# Editing a nanobody against a halobacterial output domain

The target is a Halobacterial output domain-containing protein from Halobacteria, possibly just one domain of it.

Target sequence: MATKRMGTSERIVRTVATEADSDPVELPPLYDAIDPDALDALVDRMSNGTVSFAYAGYEVTVRSDESIDLDERSMDGSASEVAVSGD

Starting nanobody: EVQLQESGGGLVQAGGSLRLSCAASGSISEFDRAGWYRQAPGKQREVVAVISSNGGAIYVDSVKGRFTISRDNAKNTVYLQMNSLKPEDTAVYYCNVFDEDTDDPEEWGKGTLVTVSS

The target site comprises a helical face (D37, A38, L39, A41, L42, R45), a strand (T50 to F53) and loop residues I34, D35 and M46 to N48. Numbering is sequential along each chain, not an antibody scheme.

All structures and outcomes here come from computation, and none from experiment. Each step is compared with the baseline, the best design so far.

## Step 1

I to Y at position 58, with F to H at position 98, comes out far behind in the prediction. In the baseline, binder I58 (CDR2) lies against target I34, A38, L39, L42 and V51, and F98 (CDR3) against target R45. The variant cannot be placed reliably. Tyrosine may be too bulky for that hydrophobic patch, but either edit could be responsible.

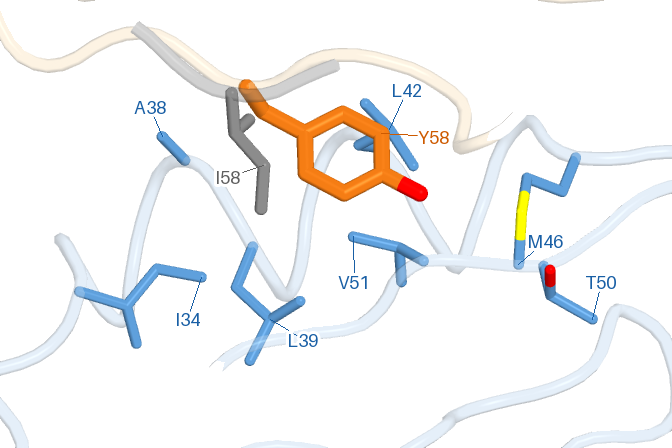
I to Y at position 58, overlaid on the earlier pose near target I34, A38, L39 and L42, with the old side chain gray, the new one orange and target residues blue. Dashes in these pictures mark polar contacts in a single prediction; the description keeps to bonds found in a majority of the models.

## Step 2

E to R at position 30 and R to H at position 33, both in CDR1, come out far ahead in the prediction. Neither residue at 30 holds a steady contact. Binder R33 only grazes target D37 and A41, whereas H33 rests against both, while binder I58 loses target V51. A compact ring may suit this helical surface, though the edits cannot be separated. Both enter the baseline.

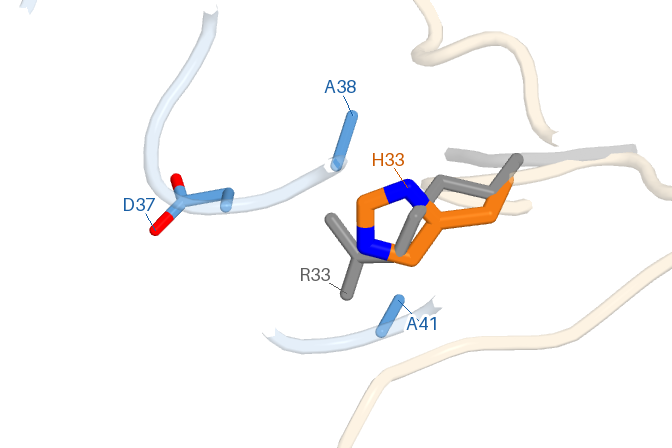
R to H at position 33, beside target D37, A38 and A41.

## Step 3

V to F at position 50 and N to R at position 54, both in CDR2, fall behind in the prediction. Binder V50 covers target A38 and L42, while F50 shifts to A41, L42 and R45. Binder Y37 and V47 lose target R45, and I58 regains target V51. Binder R54 also gives up the hydrogen bond N54 makes to target D35, a plausible cost despite the complementary charge.

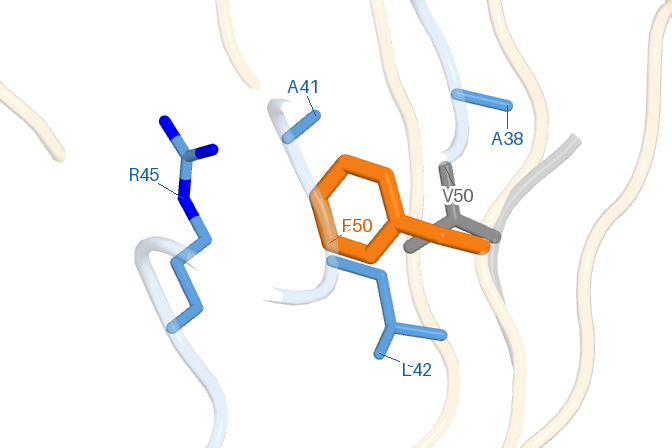
V to F at position 50, among target A38, A41, L42 and R45.

## Step 4

With G to A at position 56 and F to Y at position 98, the design comes out behind in the prediction. Binder G56 (CDR2) skims target D35 and A38, and A56 presses on D35. Binder Y98 keeps target R45 but loses the contact F98 has with A41. A methyl beside a carboxylate or a more polar ring could each be the cause.

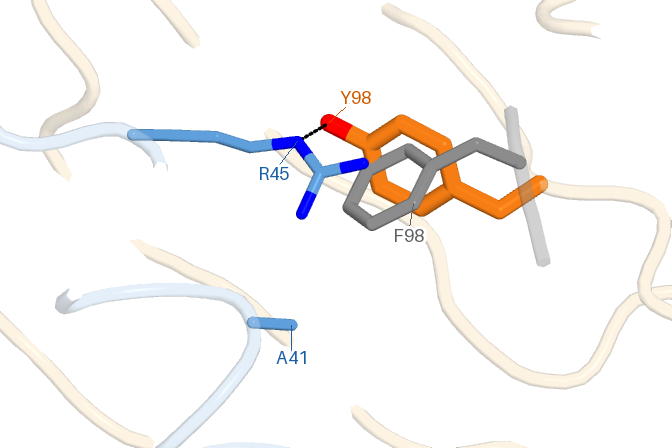
F to Y at position 98, near target A41 and R45.

## Step 5

H to F at position 33, with E to S at position 100, comes out ahead in the prediction. Binder F33 keeps target D37 and A41 and adds A38. In CDR3, binder E100 sits near the like-charged target D37, whereas neutral S100 just brushes target R45. Fuller cover of the alanines and less repulsion may both help, although binder Y37 loses target R45 and F98 loses target A41. Both edits carry forward.

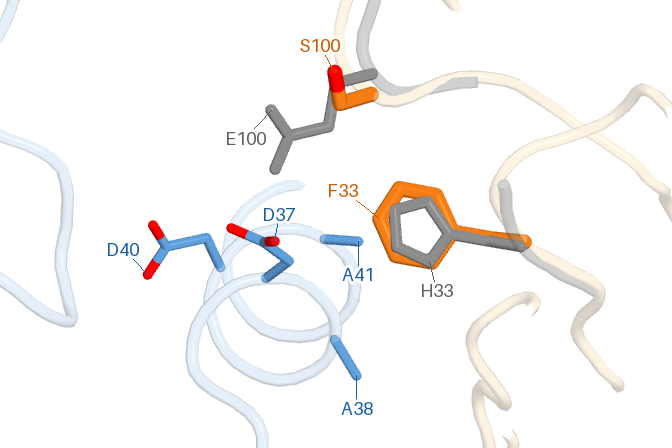
H to F at position 33 and E to S at position 100, with target D37, A38, D40 and A41.

## Step 6

The prediction puts I to S at position 58, with F to K at position 98, far behind. No dependable pose emerges. Serine would probably leave target I34, A38, L39 and L42 poorly covered, and lysine would replace a ring against target R45 with a like charge. Their shares of the loss are unknown.

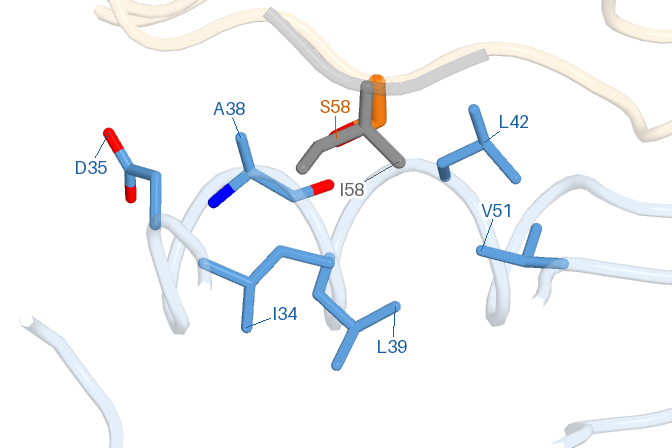
I to S at position 58, overlaid on the earlier pose near target I34, A38, L39 and L42.

## Step 7

I to V at position 58 comes out ahead in the prediction. Binder V58 touches target I34, A38, L39 and L42 just as isoleucine does, and framework V60 gains contact with target L42. Losing a carbon while staying branched and nonpolar may let the surfaces settle together. V58 joins the baseline.

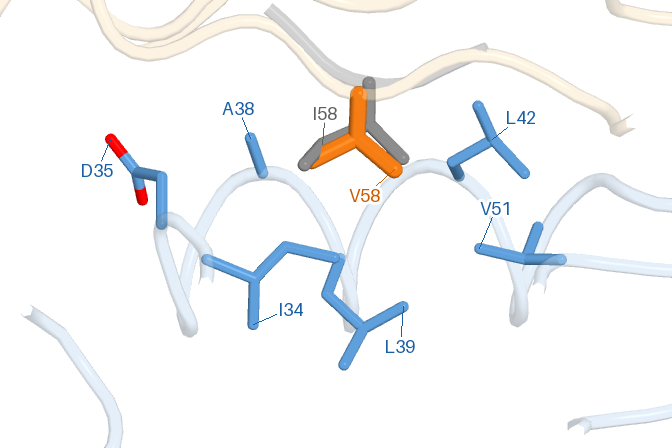
V replacing I at position 58, against target I34, A38, L39 and L42.

## Step 8

V to K at position 58 lands far behind in the prediction. Binder K58 keeps target A38, L39 and L42 but trades I34 for V51. Binder V50 loses target A38, and D104 stops resting against target R45. The likely problem is a long, charged side chain on a hydrophobic patch.

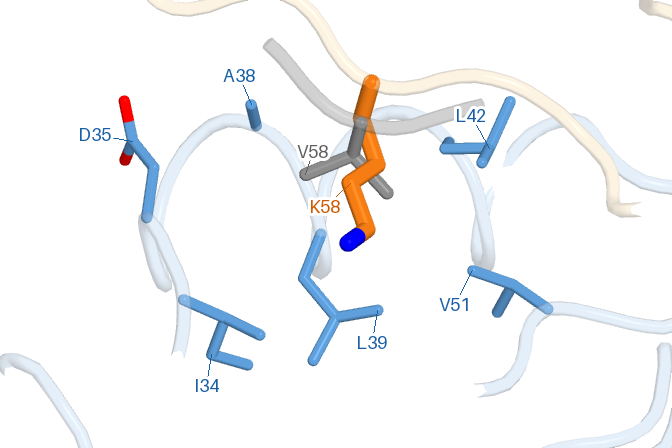
V to K at position 58, near target I34, A38, L39, L42 and V51.

## Step 9

V to F at position 50, now alone, comes out level in the prediction. The ring again trades target A38 for A41 and R45 while keeping L42. Binder V47 loses target M46 and V60 loses target L42, perhaps cancelling any gain, so V50 stays. This points toward the edit at 54 as the cost in step 3, although the baseline has since changed.

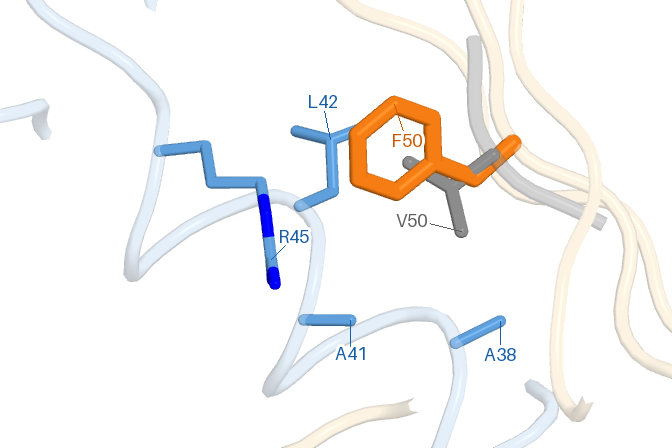
V to F at position 50, beside target A38, A41, L42 and R45.

## Step 10

Y to F at position 59 leaves the prediction about the same. Either ring at this CDR2 position only grazes target L42 and V51, so the hydroxyl seems to matter little. Y59 stays.

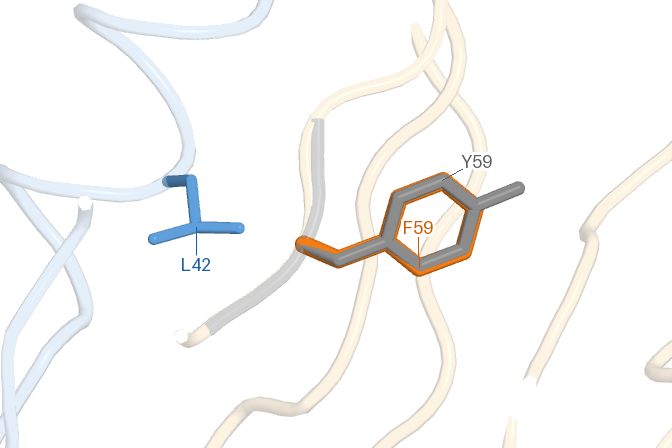
Y to F at position 59, near target L42.

## Step 11

D to R at position 104 also comes out level in the prediction. Binder D104 (CDR3) forms a salt bridge with target R45, whereas R104 makes no lasting contact, and binder T102 loses its backbone hydrogen bond to R45. These losses cost little, perhaps because exposed polar groups can turn to water instead. The baseline is unchanged.

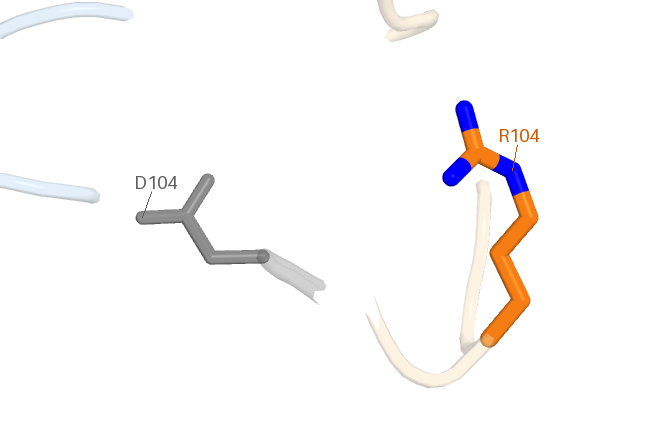
D to R at position 104, with the old binder overlaid on the new pose and no target residue close enough to draw.

## Step 12

S to L at position 52 comes out behind in the prediction. Binder S52 (CDR2) hydrogen-bonds to target D35, which leucine cannot do, and L52 leans on target D37 instead. Binder F33 and V50 both lose target A38, and D104 loosens against target R45. A small polar group appears to suit this acidic spot better.

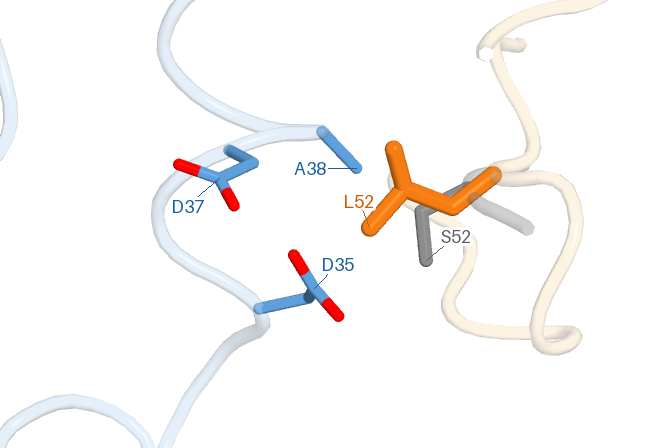
S to L at position 52, near target D35, D37 and A38.

## Step 13

F to M at position 33, with F to W at position 98, finishes level in the prediction and is not kept. Binder M33 covers target D37, A38 and A41 as phenylalanine does, and W98 stays on target R45. The salt bridge to R45 passes from binder D104 to D103, and T102 loses its backbone bond. Both positions seem to accept other large, mostly nonpolar side chains, unless the effects cancel.

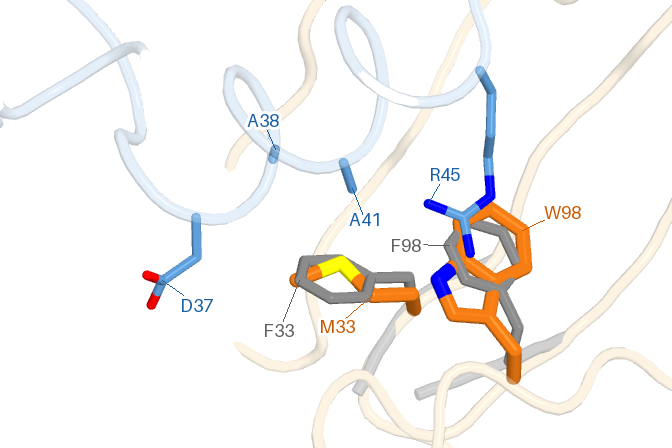
F to M at position 33 and F to W at position 98, with target D37, A38, A41 and R45.

## Step 14

S to Y at position 52 and Y to I at position 59 come out far behind in the prediction. The variant has no trustworthy pose. Crowding where binder S52 bonds to target D35 would fit step 12, but a contribution from I59 cannot be excluded.

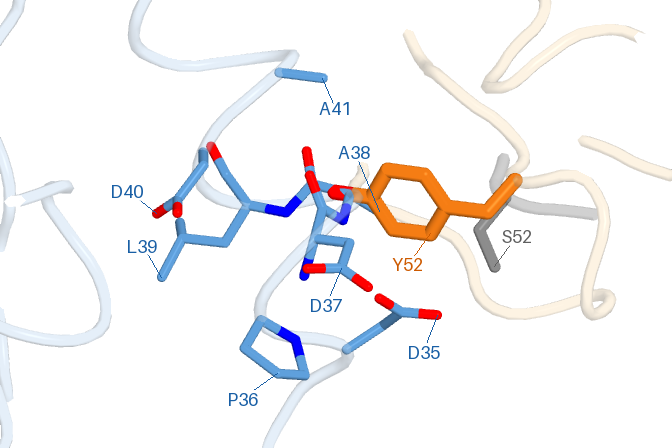
S to Y at position 52, overlaid on the earlier pose near target D35, D37 and A38.

## Step 15

For D to P at position 103 with D to E at position 104, the prediction is level. Neither residue at binder position 103 steadily meets the target. Binder E104 keeps its charge but only skims target R45, again suggesting the salt bridge is dispensable. Neither edit is kept.

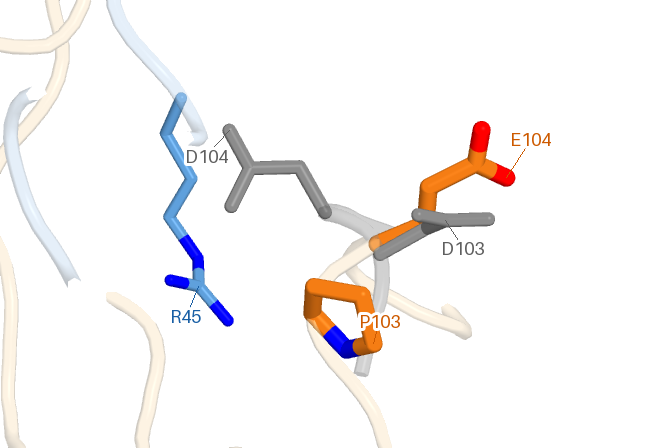
D to P at position 103 and D to E at position 104, near target R45.

## Step 16

V to I at position 50, with D to S at position 104, draws level in the prediction. Binder I50 adds target A41 to A38 and L42, while S104 lets go of target R45. Both positions appear tolerant, and the baseline stands.

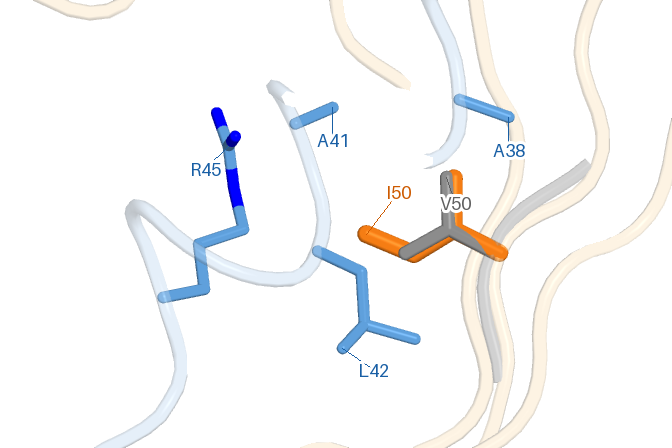
V to I at position 50, among target A38, A41, L42 and R45.

## Step 17

V to F at position 58, with D to Q at position 104, comes out far behind in the prediction. Binder F58 keeps valine's contacts and reaches target V51 and F53. Binder Q104 loses the salt bridge to target R45, while D99 gains a backbone hydrogen bond to it. Since position 104 tolerates other edits, an oversized ring at 58 is the likelier cause, despite its wider contact.

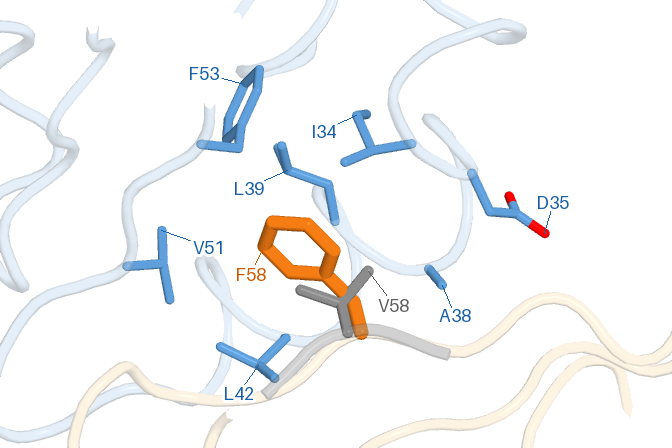
V to F at position 58, against target I34, A38, L39, L42, V51 and F53.

## What the target wants

The best design is the baseline from step 7, far ahead of the start in the prediction. It carries the edits that give R30, F33, V58 and S100.

Final sequence: EVQLQESGGGLVQAGGSLRLSCAASGSISRFDFAGWYRQAPGKQREVVAVISSNGGAVYVDSVKGRFTISRDNAKNTVYLQMNSLKPEDTAVYYCNVFDSDTDDPEEWGKGTLVTVSS

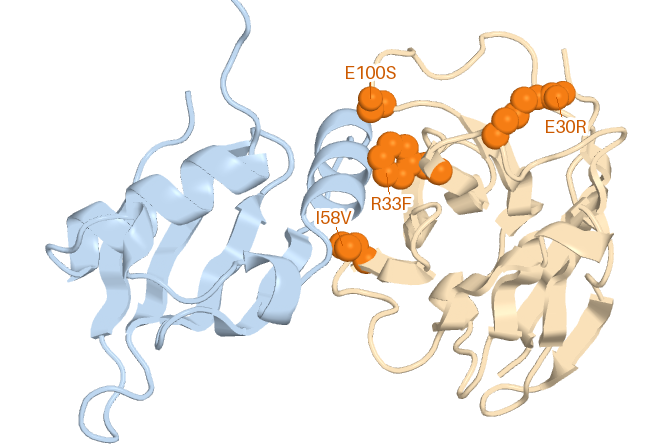
The final complex, target pale blue and binder pale orange, with side chains that differ from the start as orange spheres.

The predictions favor a compact, branched hydrophobe at binder position 58, ideally valine, against target I34, A38, L39 and L42. Lysine fares badly there, as do serine and aromatics in paired edits. They also favor a large nonpolar side chain at 33 over target D37, A38 and A41, and a small hydrogen-bond donor at 52 facing target D35, where bulky replacements are best avoided. Keeping N54 and avoiding an acid at 100 are more tentative preferences.

Binder position 50 accepts several hydrophobes, and 98 accommodates phenylalanine or tryptophan against target R45. The salt bridge from 104 appears optional. Framework V47 and V60 cover target L42, while D61 and K64 hydrogen-bond to the target strand, but these positions go unedited, so their importance is untested.